# Substitutions in a minibinder against Cas2

The target is the CRISPR-associated endoribonuclease Cas2.

Target sequence: MLTGYRLMWMVVMFDLPVITKAERKAATGFRNALLDVGFQMSQFSVYLRFCTSQAQVDTLCRQVEQALPAGGKVHIFQFTDKQYERAISFHGRSRQPAQKAPDQFDLF

Starting binder sequence: SKSIVMEVLASTIAKNPGEVEKDFFKEVGLSEETKKEVKKEVKKILKEEKDPLKQGEKLLKLMKKVGKENGKSDFDADFVLMKKFLS

A model of the two together, with the target as the first chain:
Amino acid sequence: MLTGYRLMWMVVMFDLPVITKAERKAATGFRNALLDVGFQMSQFSVYLRFCTSQAQVDTLCRQVEQALPAGGKVHIFQFTDKQYERAISFHGRSRQPAQKAPDQFDLF
Amino acid sequence: SKSIVMEVLASTIAKNPGEVEKDFFKEVGLSEETKKEVKKEVKKILKEEKDPLKQGEKLLKLMKKVGKENGKSDFDADFVLMKKFLS
């Protein structure tokens, strides 16, 4: 069964209005909701979480959806650990040897 | 895990330097004078920074700077790159 073992990342990216006090409070509430379910801030308005199954991803998607603020743009992305490895494989060959980053390995 | 998103976005740029930036800047609608200036800065980054990840990070920073000067947010640049990465 392929669905039981899925090492993946979830990314929540958002652009929320923060002009009014109510908007700022809603934005803070959304960020806190992400933290409460285990996301970590990667960049301002970009939150990341590692997941180990599709069931976990589905649950987190519902939790994020329930916490959505009334306005703004929110997108949920997911990618596998293999997609991440492929994304950085070119850089592994070019990274400085002293850093010994995981993506400095030979590719294919 | 802390810098994984940055690595993914910078790596996406570094695979085809200039291509994703060109598409993003086309949507922004830069004047010909501004396009010329941006192309010059891209060329400078490509010449001076040879580490693909660091090169991609500098190009991402340029995309965000130019985007913000023209009514876009950091979200707009990050979103375009994430979509490209997943395509």

All structures and changes in binding described here are computational predictions, and none is a laboratory measurement.

Step 1. K64L and F75L together make the modelled interaction much weaker. In the starting design, Phe75 on the binder's fifth helix lies against target Met13, Phe14, Asp15, Lys73 and His75, all in strands, while Lys64 on helix 4 only grazes target Gln43. The variant cannot be placed reliably on the target, so its contacts are unknown. Leucine probably covers this patch less well than a broad aromatic ring, although the two substitutions are not tested separately. The starting design remains the parent sequence.

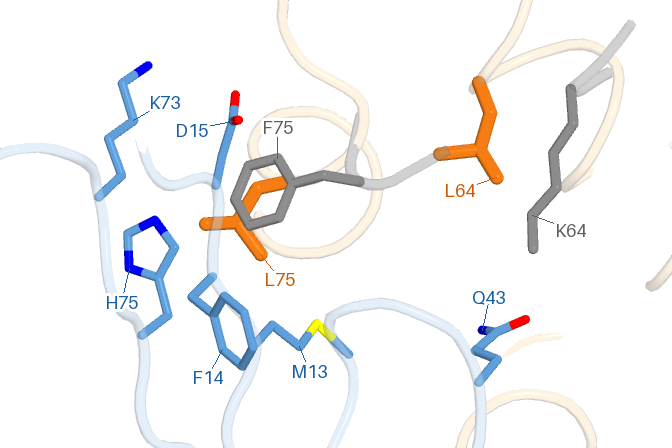
F75L and K64L beside target Met13, Phe14, Asp15, Gln43, Lys73 and His75, with old side chains in gray, new ones in orange and target residues in blue. These views use one predicted model apiece and draw its polar contacts as dashes; the text counts only contacts that most of the models share.

Step 2. With D51Y and D78K, the design scores far below the parent sequence. Binder Asp51 sits in a loop at the fringe of the interface, near target Ser94, and Asp78 on helix 5 rests against target Met13. No dependable complex is predicted for the variant. A long, positively charged lysine may fit poorly where a short side chain meets the target's strands, but the new tyrosine could also contribute. Neither substitution is kept.

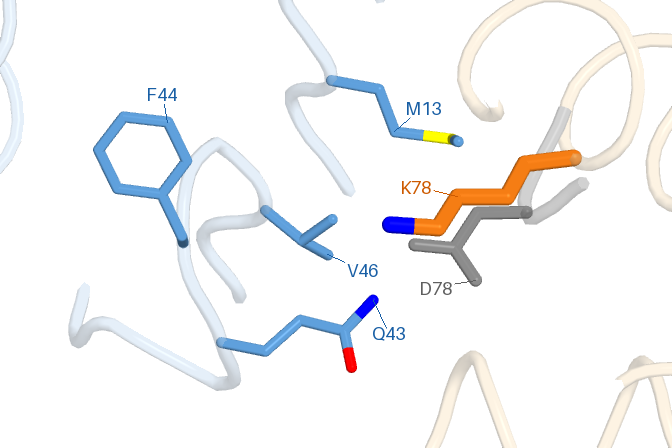
D78K with target Met13, Gln43, Phe44 and Val46.

Step 3. F85N, on its own, weakens the modelled interaction sharply. Phe85, near the end of binder helix 5, contacts target Phe79, Gln83 and Ala87, where a strand gives way to a helix. With asparagine there, the binder's placement becomes uncertain. The likely cause is that a small polar amide cannot replace the nonpolar surface that the ring presents to these residues. Phe85 stays.

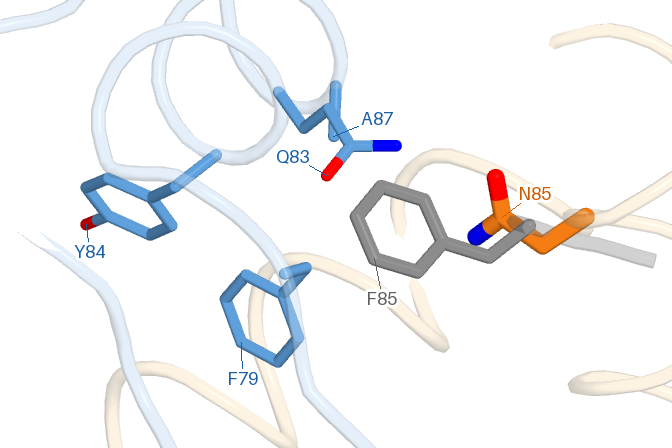
F85N laid onto the parent's pose, with target Phe79, Gln83, Tyr84 and Ala87.

Step 4. The pair F79L and M82Y scores far below the parent sequence. Both positions are on helix 5: binder Phe79 meets target His75 and Phe77, and binder Met82 lies across target Val11, Met13 and Phe77. The variant's docking is too uncertain to give new contacts. Flexible methionine can adapt to a hydrophobic surface that may not accommodate a rigid ring with a hydroxyl tip, but this step cannot assign the loss to either substitution. Both are dropped.

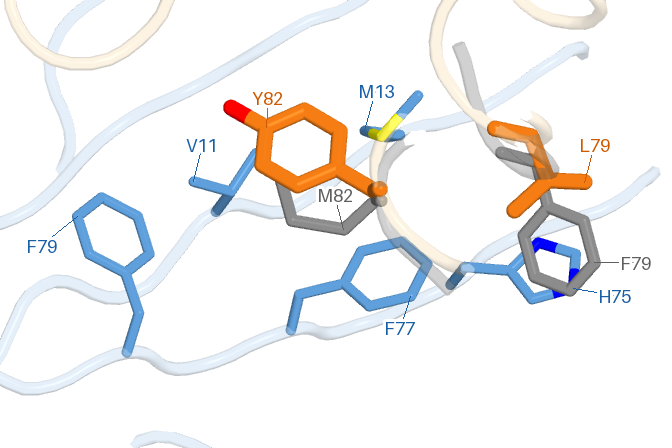
M82Y and F79L with target Val11, Met13, His75, Phe77 and Phe79.

Step 5. V8L and E21F are made together, and the modelled interaction gets stronger. On binder helix 1, Leu8 touches target Phe79 and Tyr84, as valine does, but with a larger nonpolar side chain. On helix 2, Glu21 has no consistent partner, whereas Phe21 reaches Phe108, the target's last residue. Contacts also form between binder Ile4 and target Leu48, binder Glu7 and target Ile88, and binder Ser11 and target Phe90, while binder Lys15 stops packing against target Ala87. Better seating of helix 1 and the new aromatic pairing are both plausible sources of the gain. This variant becomes the parent sequence.

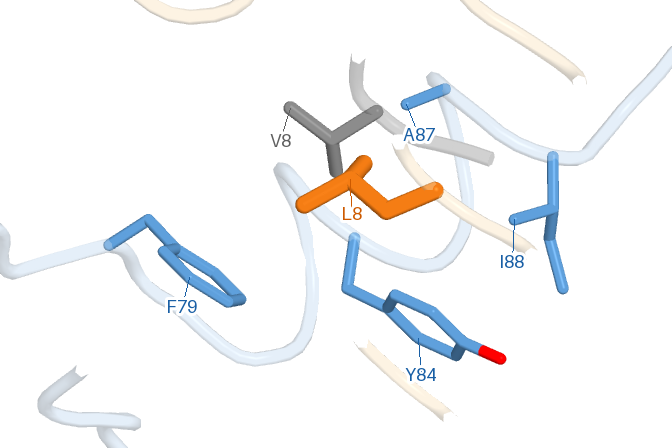
V8L with target Phe79, Tyr84, Ala87 and Ile88.

Step 6. K15N scores below the new parent sequence. From binder helix 1, Lys15 hydrogen-bonds to the backbone of target Arg86, Ala87 and Ser89 and leans on Phe90. Asn15 retains the Phe90 contact and only the bond to Ala87. Elsewhere, binder Ser73 loses its hydrogen bond to target Asp15. Lysine's length and ammonium group seem suited to the backbone carbonyls at the end of this target helix, which a short neutral amide serves less well. Lys15 is retained.

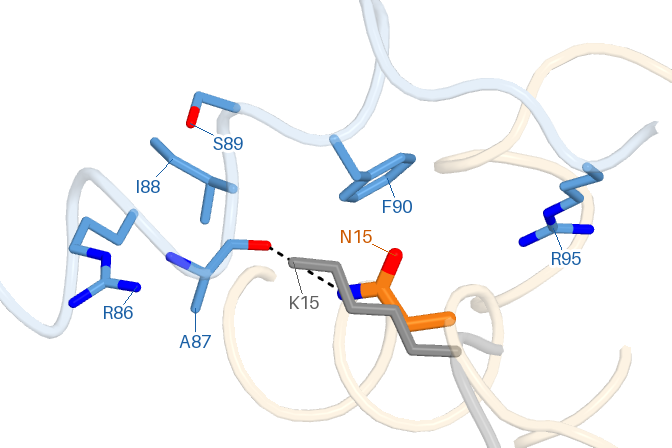
K15N with target Arg86, Ala87, Ile88, Ser89, Phe90 and Arg95.

Step 7. I4L with V42L leaves the modelled interaction essentially unchanged. Leu4 on binder helix 1 has the same partners as isoleucine, namely target Trp9, Leu48 and Tyr84, which suggests that either aliphatic shape fits. On helix 3, Val42 makes no lasting contact, while Leu42 reaches target Phe105. Binder Leu30 and Val38 also pick up target Phe108, and the bond from binder Ser73 to target Asp15 disappears. The added packing on the target's tail brings no net benefit, and the parent sequence stands.

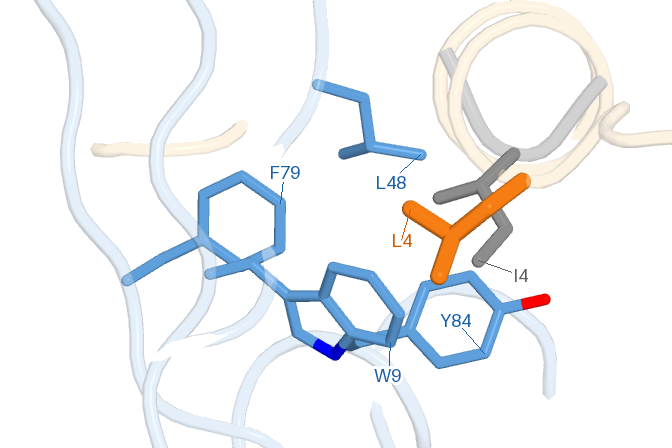
I4L with target Trp9, Leu48, Phe79 and Tyr84.

Step 8. After K15Q and K39F, the modelled interaction is much weaker. Like asparagine, binder Gln15 keeps the contact with target Phe90 and the bond to the Ala87 backbone but gives up those to Arg86 and Ser89. On helix 3, Lys39 touches target Phe108, and Phe39 adds Phe105. Binder Leu53 gains target His91, while binder Ser11 loses target Ile88 and Phe90. The missing lysine bonds probably explain part of the drop, in line with step 6, though the share due to Phe39 is unknown. The pair is discarded.

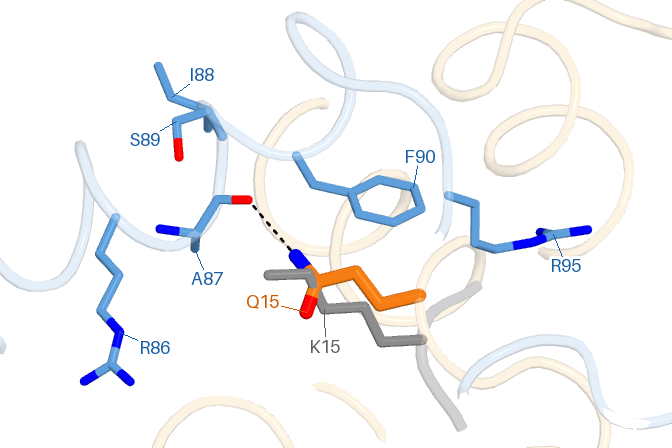
K15Q with target Arg86, Ala87, Ile88, Ser89, Phe90 and Arg95.

Step 9. Combining P17N and F85I puts the design far below the parent sequence. Position 17 on binder helix 2 stays peripheral, brushing target Gln104 as proline and Leu107 as asparagine. Binder Ile85 holds on to target Ala87 but loses the ring's contacts with target Phe79 and Gln83. Binder Phe21, Lys22 and Leu30 gain contacts with the target's last two residues, while binder Glu7 parts from target Ile88 and binder Ser73 from target Asp15. Read with step 3, this suggests that position 85 needs the reach of a ring as well as hydrophobicity, although P17N is not ruled out. Neither substitution goes forward.

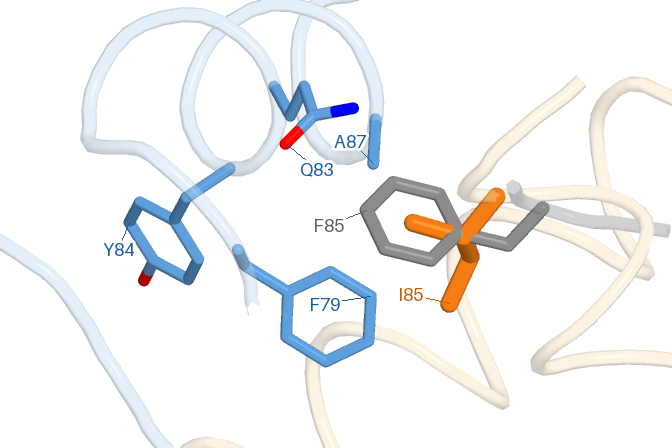
F85I with target Phe79, Gln83, Tyr84 and Ala87.

Step 10. The variant with M6Y and D78N scores above the parent sequence. Met6 on binder helix 1 only skims target Gln43, and Tyr6 has no persistent contact. Binder Asn78 rests on target Met13 just as aspartate does, and the bond from binder Ser73 to target Asp15 is lost. These contacts do not explain the gain. A neutral amide may be easier to bury beside methionine than a carboxylate, but that substitution is not isolated. Both enter the parent sequence.

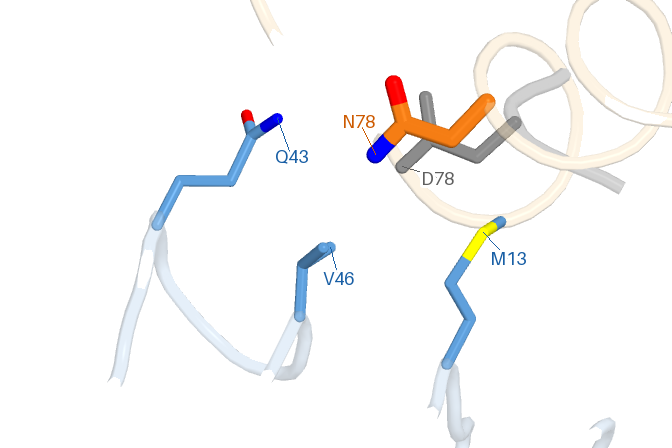
D78N with target Met13, Gln43 and Val46.

Step 11. P17S and L46F score about level with the parent sequence. Binder position 17 trades a glancing contact with target Gln104 for equally faint ones with Lys100 and Phe105. On helix 3, Leu46 lies against target Phe105, whereas Phe46 meets Lys100 instead. Binder Lys43 also loses target Phe105, and binder Lys64 loses a hydrogen bond to target Gln43. Contacts along the target's tail appear able to rearrange at little cost. The substitutions are not adopted.

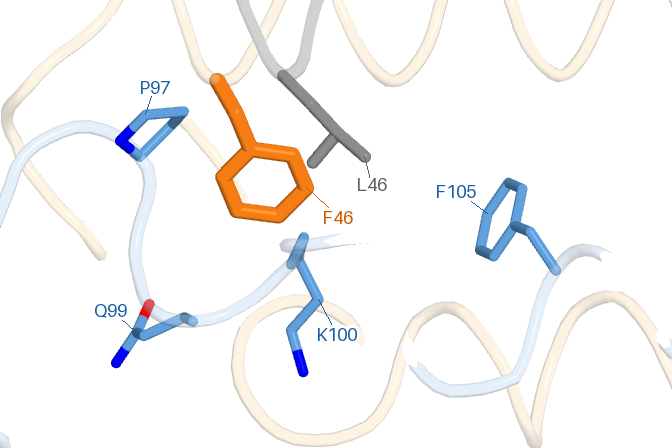
L46F with target Pro97, Gln99, Lys100 and Phe105.

Step 12. With K15T and S73T, the modelled interaction gets weaker. Binder Thr15 makes no stable contact, so the bonds to the backbone of target Arg86, Ala87 and Ser89 go, along with the packing against Phe90. Position 73, in a binder loop, is only marginally in touch with target Asp15 as either serine or threonine. Removal of the lysine is therefore the likelier cause, consistent with steps 6 and 8. The parent sequence is unchanged.

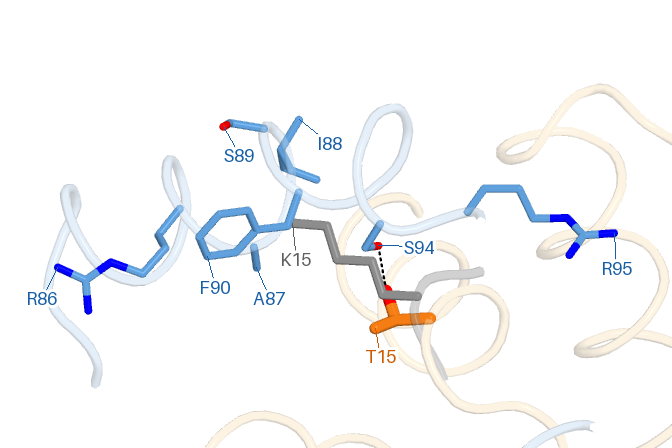
K15T with target Arg86 through Phe90, Ser94 and Arg95.

Step 13. F79V, on its own, strengthens the modelled interaction. Binder Phe79 contacts target His75 and Phe77, and the smaller Val79 keeps only His75. On helix 1, binder Val5 gains target Val11 and loses Leu48, and binder Lys64 no longer bonds to target Gln43. The gain belongs to this substitution, but its direct contacts do not account for it. Less bulk may let the binder settle differently on the target's strands. Since the ring is dispensable here, M82Y also becomes the more likely source of the loss in step 4. Val79 is carried forward.

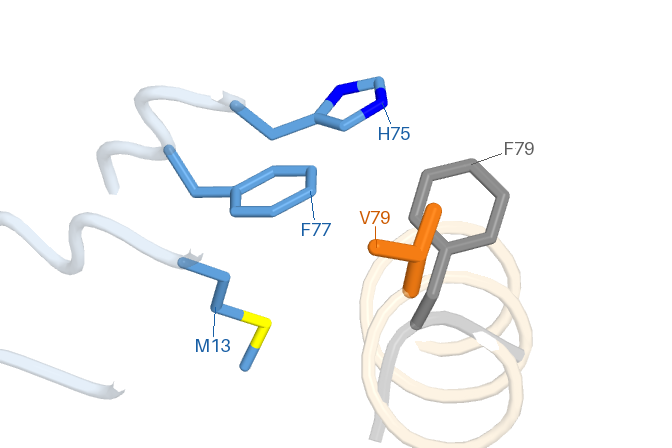
F79V with target Met13, His75 and Phe77.

Step 14. K39Y plus L86W scores far below the parent sequence. Binder Lys39 touches target Phe108, while Tyr39 finds no regular partner. At the end of helix 5, Trp86 keeps leucine's contact with target Phe77, and also packs against Gln78 and hydrogen-bonds to its backbone. However, binder Phe21 loses target Phe108, and binder Met82 loses target Val11. The bulky indole may displace helix 5, the tyrosine may release the target's tail, or both may happen. The pair is set aside.

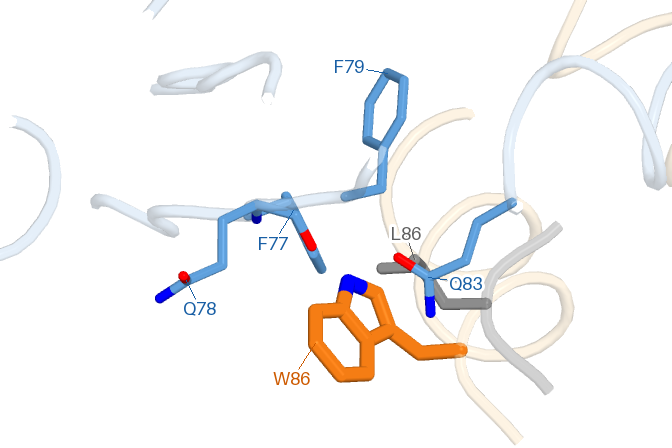
L86W with target Phe77, Gln78, Phe79 and Gln83.

Step 15. F75Y makes no appreciable difference to the modelled interaction. Binder Tyr75 still covers target Met13, Phe14, Asp15 and Lys73, though no longer His75. Binder Ser73 bonds to target Asp15, and binder Asp76 forms a salt bridge with target Lys73 while coming close to the like-charged Asp15. Binder Met82 loses target Val11. The ring seems to preserve most of the packing, with the surrounding gains and losses roughly cancelling. The parent sequence keeps Phe75.

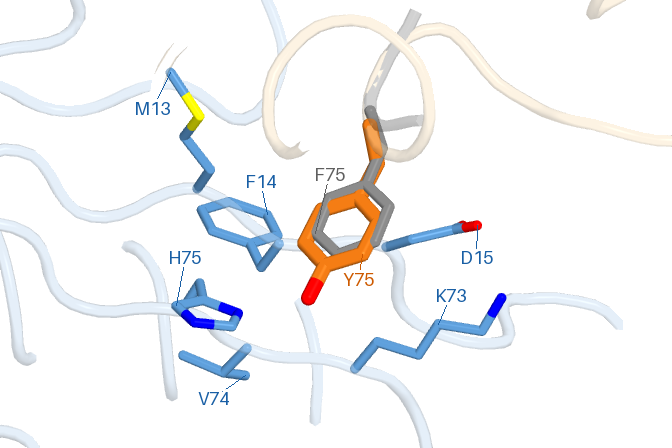
F75Y with target Met13, Phe14, Asp15, Lys73, Val74 and His75.

Step 16. Y6Q and L46I together score on a par with the parent sequence. In the current parent, binder Tyr6 lightly touches target Gln43, and Gln6 does the same. Binder Ile46 preserves leucine's contact with target Phe105. A peripheral change paired with a conservative one plausibly leaves the interface as it is, and neither is kept.

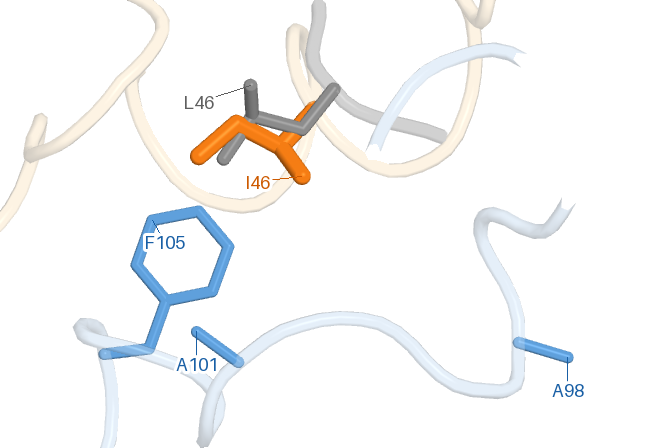
L46I with target Ala98, Ala101 and Phe105.

The best design of the series is the one from step 13, which differs from the start by M6Y, V8L, E21F, D78N and F79V. Its modelled interaction is far stronger than that of the starting design, and its interface is predicted with confidence.

Final binder sequence: SKSIVYELLASTIAKNPGEVFKDFFKEVGLSEETKKEVKKEVKKILKEEKDPLKQGEKLLKLMKKVGKENGKSDFDANVVLMKKFLS

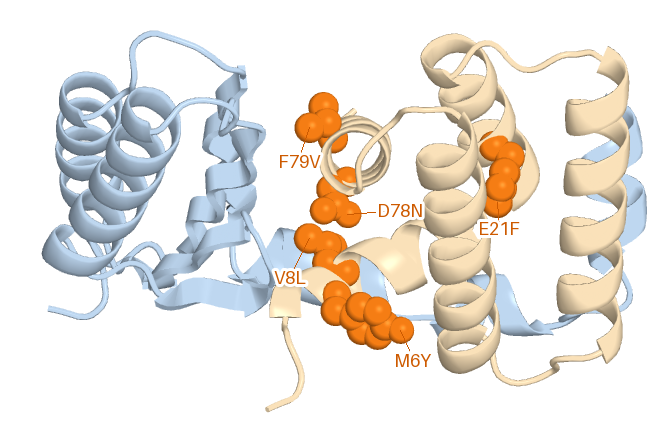
The whole final complex, with the target in pale blue, the binder in pale orange and the side chains that differ from the start as orange spheres.

Against Cas2, the predictions favor a binder that covers the target's strands and the adjoining helix with two largely nonpolar helical faces. On binder helix 1, this calls for aliphatic side chains: isoleucine or leucine at position 4 against target Trp9, Leu48 and Tyr84, Val5 against target Val11 and Val46, and Leu8 against target Phe79 and Tyr84. Binder Ser3 and Glu7 add hydrogen bonds to target Ser42 and Tyr84, respectively. Position 15 favors lysine, which reaches the backbone of target Arg86, Ala87 and Ser89. Every variant that replaces it scores lower.

On binder helix 5, the predictions favor an aromatic ring at position 75, either phenylalanine or tyrosine, and phenylalanine at 85 against target Phe79, Gln83 and Ala87. The other contacting side chains are less bulky in the best design: a short neutral Asn78 by target Met13, a small Val79 by target His75, a flexible Met82 across the hydrophobic strand surface, and Leu86 on target Phe77. Binder Phe21, Phe25, Lys39 and Leu46 hold the target's tail at Phe108 and Phe105, although extra contacts there do not reliably strengthen the modelled interaction.

The clearest things to avoid, on these predictions, are replacing binder Lys15, removing the ring at 85, and using phenylalanine rather than valine at 79. Leucine at 75, lysine at 78, tyrosine at 82, tryptophan at 86 and aromatic residues at 39 also appear unfavorable, though each is seen only alongside a second substitution.